Target, a cation transporter (possibly a single domain) from a Candidatus Woesearchaeota archaeon: MKKVNIKIKGMHCPSCEILIQDILEETEGVKKAKVSLKTNSAEIEFDEKEVQLDYLKSLIRQEGYKIE

Starting antibody Fv, VH and VL: VH: EVQLVESGAEVKKPGASVKVSCKASGYTFTSKSIHWVRQAPGQRLEWMGWIRPDDGRTKYSQKFQDRVTITRDTSASTAYMELSSLRSEDTAIYYCARFARGYSPSSGGGGSSYTSYWGQGTLVTVSS VL: QSALTQPASVSGSPGQSITISCTGTSSEVRLSTRISWFQQHPGKAPKLMLYDAYNRASGVSSRFSGSKSGNTASLTISGLQAEDEADYYCSSLNAILGRVFGGGTKLTVL

The two are predicted to dock like this:
């Protein structure tokens, strides 16, 4: 299990926070996800044996966010 | 093999409650949400809500939030959906489902994958 | 509103191609990560066919493909076979309503 905090640069879309949280949490190996435009971050707890961080970042980008 | 097995069909009178169970096997039960979806005869699928079994967090459809309670028993690897104040319009097949998004280098989706697992459905009949 | 609109029925002959449309709001259809398609035979639970608008689920025939234009997602089935006769539902993620489903399309293979 690994915990990361990813800085995101964002589009202004409050409903998208909830949707990307849901998509991340559906992902095999992800235990918990919290996306916040207010703090410009995504906090993700995941099993690096089941899923790679780069893949999780790609899901965030597909929702219109940019990652530093 | 991932399996979701639901409890048997139920016949209820208006005003009663029903509690449908969904026993999960073949994966770590606490790791993913269980969704409840119903389908009245000849009607569309309707999402009712989900539960995360690890901490018991729920999200309910606005349509059902006043009447539905979704719970789980982690020691039995089982989720439950209880619908109260039943009406004839609640006659439907009730499904539990799990959705799994992943990454597989061999998949045709650019390495991404997505799978759904559904229970067999529980017919709840509400008649006076 | 959040109702995904599908035609009530479509039909085709064996070997032909058909397309089923699914029209919603921009928030429901714009992002491919929100769109999936389910097949449902009578008396059976739904089966996932496509996800992320374009991608086939594991074990799904290459005869099934997806596309998206504007606020409309589409499922195309080529080389129709008798076993393709079923109900088909599009689905999207909605932050307020949860997972929403279209009204379903009955495919008849003549």
């Amino acid at each position: 299990m690994k915990k990361v905090n990813i800085k995101i640069k964002g589009m202004h879309c409050p409903s998208c926070e909830i949707l990307i949280q849901d998509i991340l949490e559906e992902t095999e190996g992800v235990k918990k996800a919290k996306v916040s435009l207010k703090t410009n971050s995504a906090e993700i707890e995941f099993d690096e044996k089941e899923v790679q961080l780069d893949y999780l970042k790609s899901l965030i980008r597909q929702e219109g966010y940019k990652i530093e | 093999e991932v399996q979701l097995v639901e409890s048997g069909a139920e016949v209820k009178k208006p005003g009663a409650s029903v509690k449908v169970s969904c026993k999960a096997s073949g994966y770590t039960f606490t790791s993913k949400s269980i969704h409840w979806v119903r389908q009245a005869p000849g009607q569309r699928l309707e999402w009712m809500g989900w539960i995360r079994p690890d901490d018991g967090r729920t999200k309910y459809s606005q349509k059902f939030q006043d009447r539905v309670t979704i719970t789980r028993d982690t020691s039995a690897s089982t989720a439950y959906m209880e619908l109260s104040s039943l009406r004839s319009e609640d006659t439907a097949i009730y499904y539990c489902a799990r959705f799994a998004r992943g990454y597989s280098p061999s998949s045709g989706g650019g390495g991404s994958s997505y799978t759904s697992y559904w229970g067999q459905g529980t017919l709840v009949t509400v008649s006076s | 509103q959040s109702a995904l609109t599908q035609p009530a029925s479509v039909s085709g002959s064996p070997g032909q191609s058909i397309t089923i449309s699914c029209t919603g709001t921009s928030s429901e259809v714009r992002l491919s990560t929100r769109i999936s398609w389910f097949q449902q035979h009578p008396g059976k639970a739904p089966k996932l066919m496509l996800y992320d608008a374009y991608n086939r689920a594991s074990g799904v025939s290459s005869r099934f493909s997806g596309s998206k234009s504007g606020n409309t997602a589409s499922l195309t089935i080529s080389g129709l076979q008798a076993e393709d006769e079923a109900d088909y539902y599009c689905s999207s993620l909605n932050a307020i309503l949860g997972r929403v489903f279209g009204g379903g399309t009955k495919l008849t293979v003549l």

The site comprised two helical stretches (Ser15 to Glu26, Tyr55 to Glu63) and a loop and strand running from Thr27 to Lys32. Binder residues are marked VH or VL and numbered sequentially along each chain; unmarked residues are the target's. All structures and binding effects were computed, not measured. Each variant was made from and compared with the template, the best design up to that point.

The predicted outcome of editing VH arginine 101 to asparagine, VH serine 112 to phenylalanine and VL arginine 99 to lysine was a loss. VH Arg101 had paired backbones with Glu26 and Glu28 and lain against Leu59; asparagine kept only a hydrogen bond to the Glu26 backbone. VH Phe112 left Tyr55 and the pose shifted, although VL Lys99 preserved the salt bridge to Glu26.

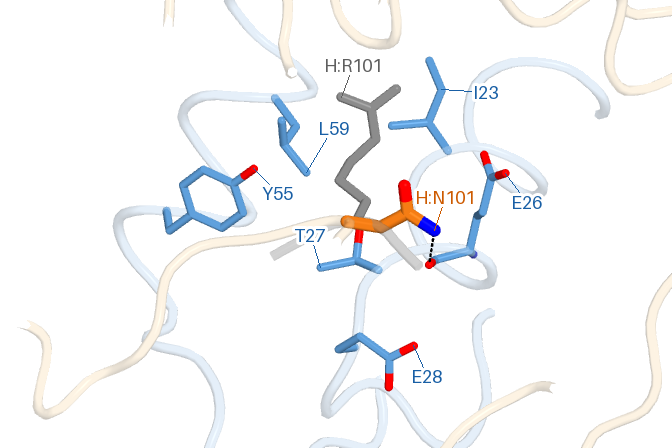
VH arginine 101 to asparagine near Glu26, Glu28 and Leu59, with the old side chain gray, the new orange and target residues blue. Each close-up shows one of several predicted models, with close polar atoms joined by dashes; the text counts only contacts that most of the models share.

VH phenylalanine 99 to proline with VH serine 112 to glutamine looked like a step backward in the model. A marginal contact with Glu26 and the packing on Tyr55 disappeared, respectively. Proline may also have constrained CDR-H3.

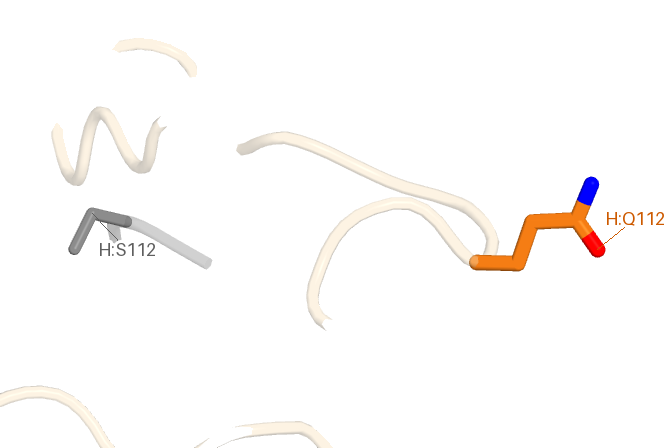
VH serine 112 to glutamine, old binder superposed on the new pose, with no target residue near enough to draw.

According to the model, VH aspartate 54 to serine with VL leucine 31 to arginine likely diminished binding. VL Leu31 had packed against Glu63, which arginine only grazed despite its complementary charge. VH Ser54 lost a faint contact with Lys31, and the VH Arg57 salt bridge to Glu25 broke.

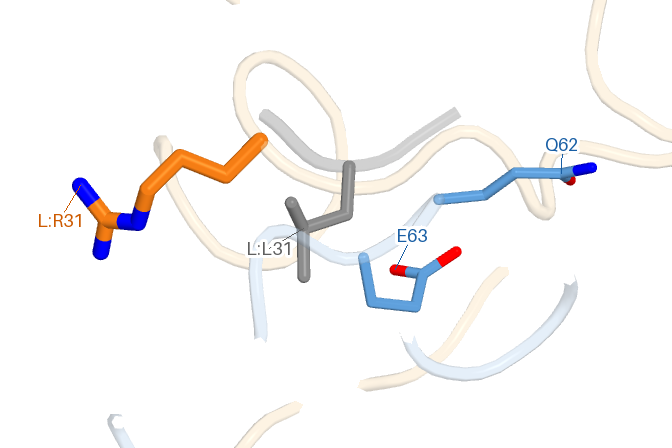
VL leucine 31 to arginine beside Gln62 and Glu63.

Following VH serine 112 to isoleucine and VL asparagine 94 to glutamine, predicted affinity decreased. The original residues had rested on Tyr55 and brushed Leu19, respectively. No reliable pose emerged, so contacts could not explain the loss.

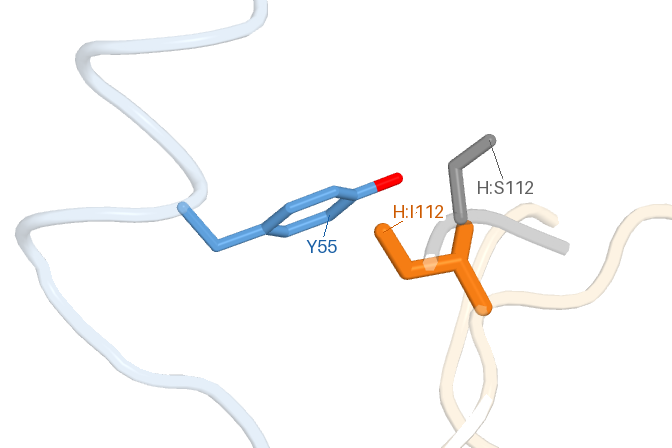
VH serine 112 to isoleucine beside Tyr55.

A variant combining VH arginine 101 to lysine and VH tyrosine 114 to phenylalanine was predicted to bind about as strongly as the template, which was retained. Both positions released Glu26, phenylalanine lacking the hydrogen-bonding hydroxyl. In a shifted pose, VH Lys101 bonded to the Glu50 backbone and VH Lys32 to its carboxylate, perhaps compensating.

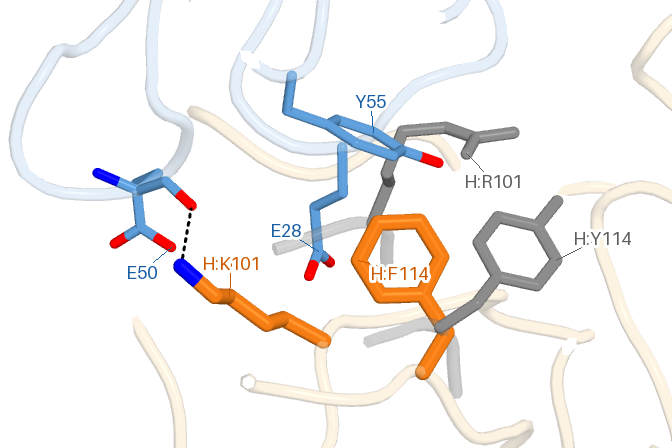
VH arginine 101 to lysine and tyrosine 114 to phenylalanine near Glu28, Glu50 and Tyr55, old binder superposed on the new pose.

The computed result of VH arginine 101 to serine, VH serine 112 to threonine and VL arginine 34 to glutamine was a large loss. No pose could be trusted. Removing two arginines that had engaged Glu26, Glu28 and Glu63 plausibly reduced attraction to this acidic surface.

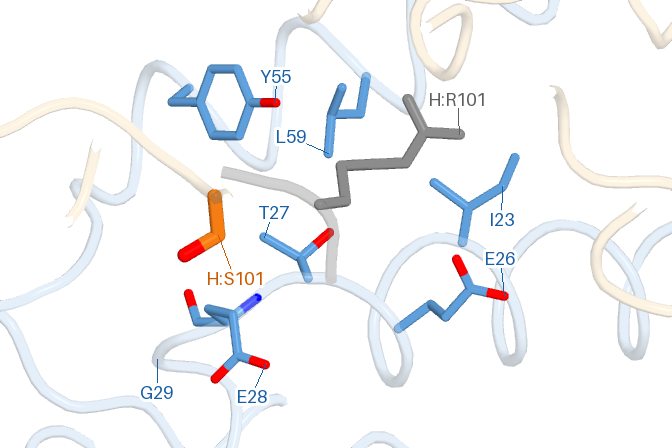
VH arginine 101 to serine near Glu26, Glu28 and Leu59.

VH alanine 100 to serine, VL arginine 34 to tyrosine and VL leucine 93 to arginine together looked like an improvement in the model, and became the template. The VH Ser100 hydroxyl turned simple packing on Glu28 into a hydrogen bond. VL Tyr34 traded Leu19 packing and the Glu63 salt bridge for packing on Ile23, Gln62 and Glu63 and a bond to the Leu59 backbone. VL Arg93 exchanged Ile23 packing for a salt bridge to Glu26. The two VL positions had effectively swapped chemical roles, though no edit could be credited alone.

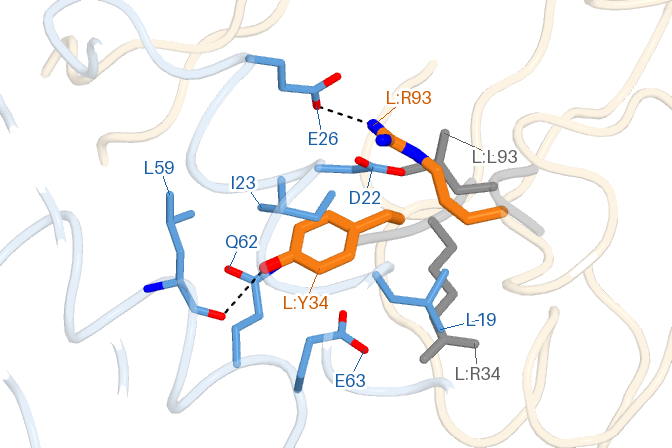
VL arginine 34 to tyrosine and leucine 93 to arginine among Ile23, Glu26, Leu59 and Glu63.

The model indicated that VH arginine 52 to glutamine with VL threonine 33 to arginine likely enhanced binding, and both were carried forward. VL Thr33 had hydrogen-bonded to Gln62; the longer arginine packed on that residue and bonded to its backbone. VH Gln52 relinquished backbone bonds to Glu25, Val30 and Lys31, but VH Lys32 took over the first two, possibly offsetting the cost.

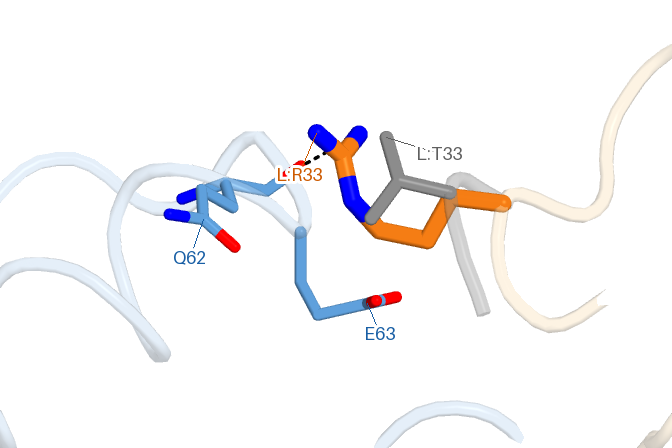
VL threonine 33 to arginine beside Gln62 and Glu63.

After VH serine 100 to glutamate and VL arginine 33 back to threonine, predicted affinity fell sharply. A probably repulsive carboxylate replaced the hydroxyl bonded to Glu28, and the VH Arg98 salt bridge to Glu28 vanished. VL Thr33 only skimmed Gln62 and Glu63.

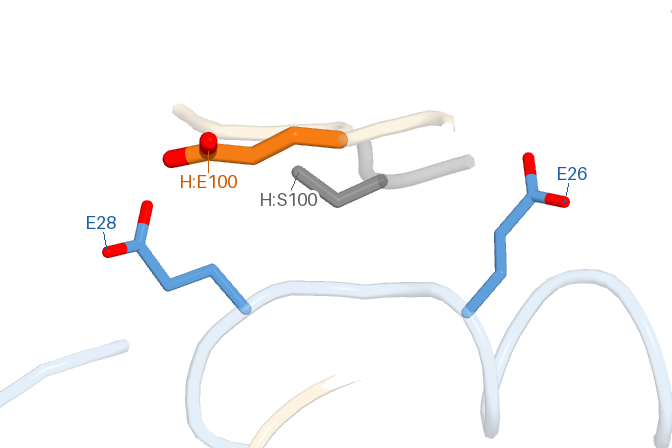
VH serine 100 to glutamate beside Glu26 and Glu28.

With VH serine 112 to methionine, VH tyrosine 114 to lysine and VL arginine 33 to glutamine, the binder was expected to bind far more weakly than the template. Neither new VH residue held the target, so the aromatic packing on Glu26 was gone. VL Gln33, shorter and uncharged, lost the Gln62 backbone bond.

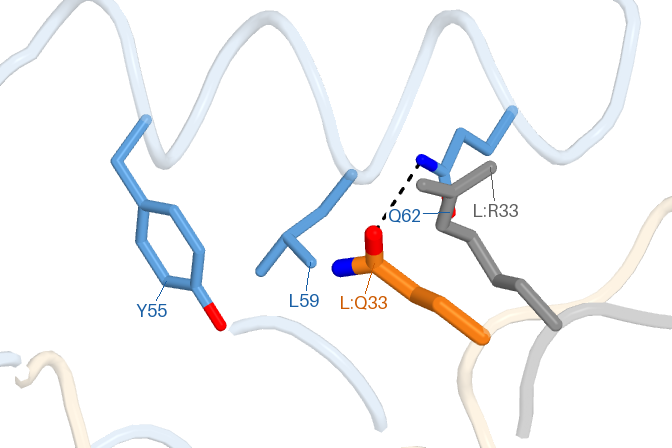
VL arginine 33 to glutamine near Tyr55, Leu59 and Gln62, old binder superposed on the new pose.

The predicted effect of VH glycine 102 to glutamate and VH tyrosine 114 to glutamine was a large loss. VH Gly102 had grazed Tyr55, whereas glutamate lay against Glu28, probably an unfavorable pairing of acids. VH Gln114 lost the Glu26 packing, and VH Arg101 its salt bridge to Glu26.

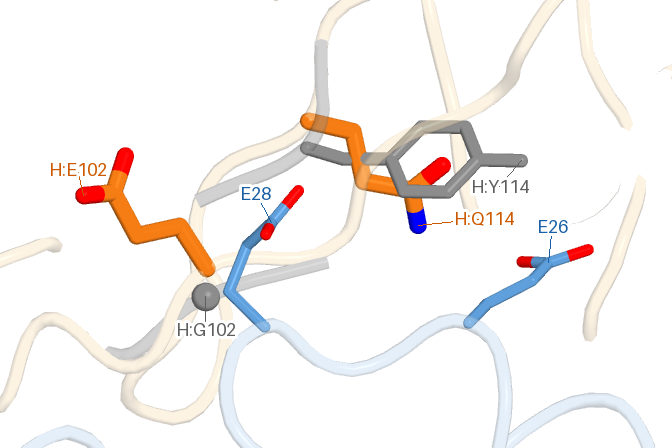
VH glycine 102 to glutamate and tyrosine 114 to glutamine near Glu26 and Glu28.

VH aspartate 55 to asparagine with VH serine 100 to aspartate looked, by prediction, like a long step backward. Neutralizing VH Asp55 removed its salt bridge to the target's Lys32, while VH Asp100 put negative charge beside Glu28 in place of a hydrogen bond. VH Lys32 also lost backbone bonds to Glu25 and Thr27.

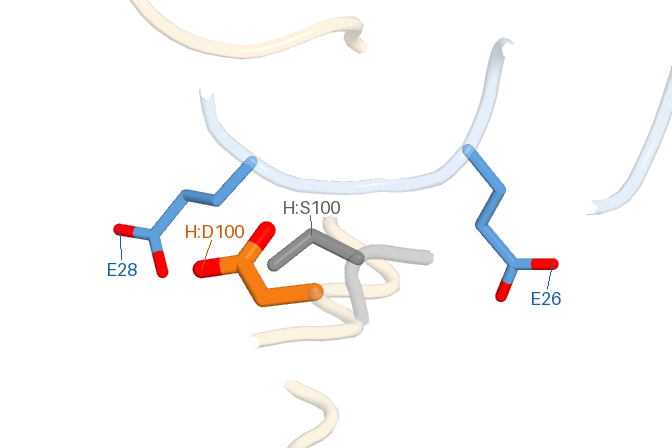
VH serine 100 to aspartate beside Glu26 and Glu28.

According to the model, VH aspartate 55 to proline with VL arginine 33 to leucine likely diminished binding greatly. Proline could not pair with the target's Lys32. Leucine still packed on Gln62 but had no side-chain donor for its backbone, suggesting that packing alone was insufficient.

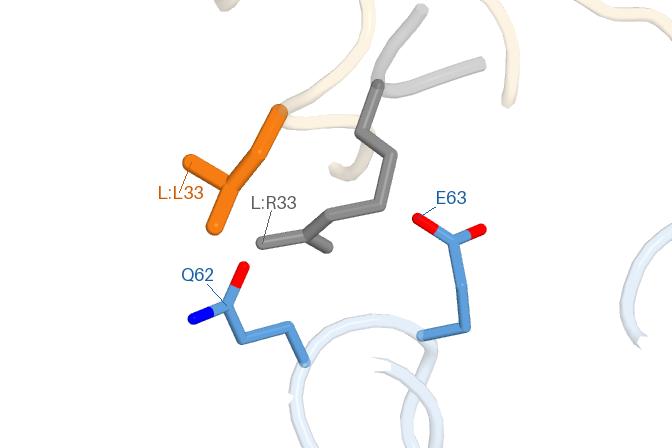
VL arginine 33 to leucine beside Gln62 and Glu63.

Following VH serine 33 to alanine and VH glycine 102 to arginine, predicted affinity increased, and this variant became the template. VH position 33 made no stable contact before or after. VH Arg102 packed on Glu28, where its positive charge may have helped even without a salt bridge. Elsewhere, VH Asp54 paired with Lys31 and VH Ser112 hydrogen-bonded to Tyr55.

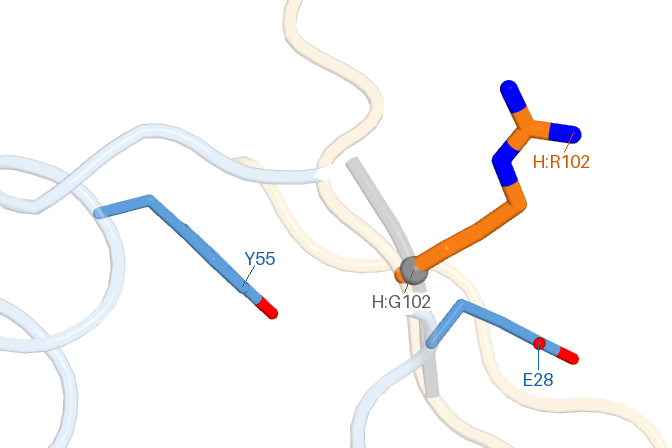
VH glycine 102 to arginine near Glu28 and Tyr55.

A variant carrying VH lysine 32 to asparagine, VH phenylalanine 99 to valine and VH serine 100 to leucine was predicted to bind far more weakly than the template. VH Lys32 had bonded to the backbones of Glu25, Thr27 and Val30, probably capping the helix end; the shorter asparagine held none of them. VH Leu100 touched Glu28 without a hydrogen bond, and VH position 99 stayed peripheral.

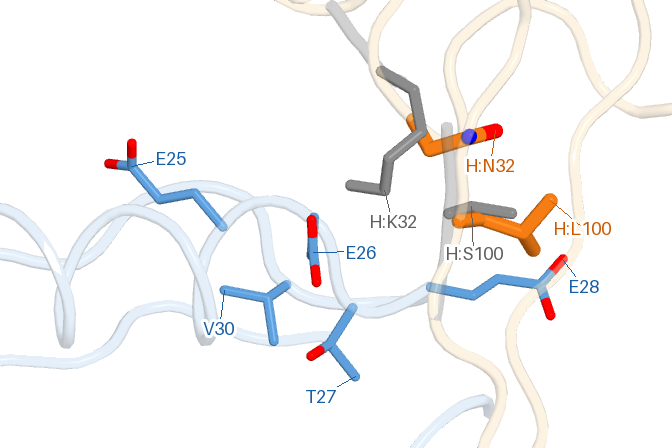
VH lysine 32 to asparagine and serine 100 to leucine near Glu25, Thr27, Glu28 and Val30.

The computed outcome of VH arginine 57 to phenylalanine, VH tyrosine 103 to lysine and VL arginine 33 to methionine was a large loss. Two uncharged replacements forfeited the Glu25 salt bridge and the Gln62 backbone bond, although VH Lys103 still lay against Tyr55, as tyrosine had.

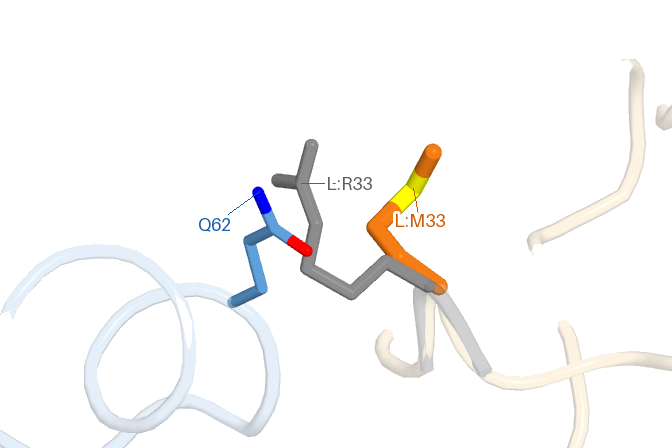
VL arginine 33 to methionine beside Gln62, old binder superposed on the new pose.

VH aspartate 55 to glutamate with VH phenylalanine 99 to leucine looked like a step backward in the model. Glutamate kept the salt bridge to the target's Lys32, and leucine still grazed Glu26. However, VH Lys32 lost its backbone bonds to Glu25 and Thr27, so either edit may have disturbed the neighboring loops.

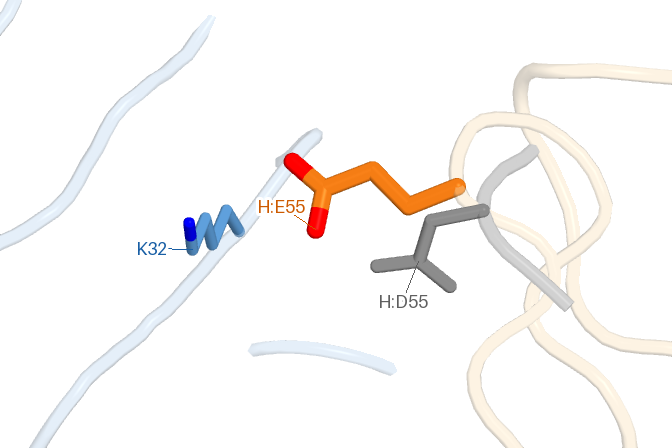
VH aspartate 55 to glutamate beside the target's Lys32.

The best design carried VH Ala33, Gln52, Ser100 and Arg102 with VL Arg33, Tyr34 and Arg93. It had a confidently modelled interface and was predicted to bind far better than the start: VH: EVQLVESGAEVKKPGASVKVSCKASGYTFTSKAIHWVRQAPGQRLEWMGWIQPDDGRTKYSQKFQDRVTITRDTSASTAYMELSSLRSEDTAIYYCARFSRRYSPSSGGGGSSYTSYWGQGTLVTVSS VL: QSALTQPASVSGSPGQSITISCTGTSSEVRLSRYISWFQQHPGKAPKLMLYDAYNRASGVSSRFSGSKSGNTASLTISGLQAEDEADYYCSSRNAILGRVFGGGTKLTVL

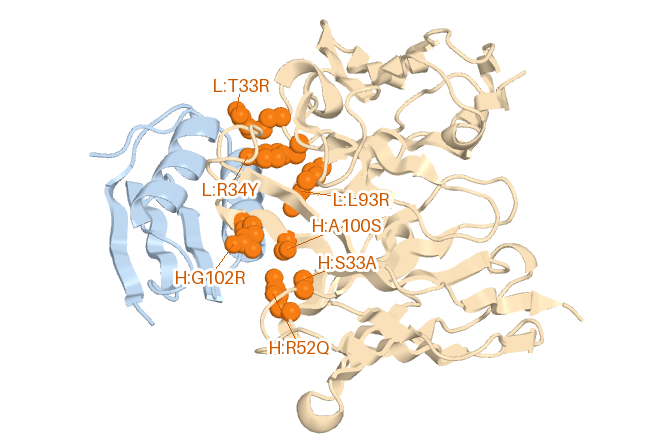
The final complex, target pale blue and binder pale orange, with side chains differing from the start as orange spheres.

Overall, the predictions favored positive charge around Glu25, Glu26 and Glu28, supplied by VH Arg57, Arg98, Arg101 and Arg102 and VL Arg93 and Arg99. They also favored hydrogen-bond donors: VH Lys32 for the backbone at the helix end, the small VH Ser100 for Glu28, and VL Arg33 for the Gln62 backbone. VH Tyr103 and VL Tyr34 and Ala95 provided packing on the helices, while VH Asp54 and Asp55 matched the target's Lys31 and Lys32.

Because edits always came in groups, the cautions remained inferences. The predictions disfavored acids at VH 100 or 102, uncharged replacements for VH Lys32, VH Asp55 or VL Arg33, anything larger than serine at VH 112, and loss of the aromatic ring at VH 99 or 114.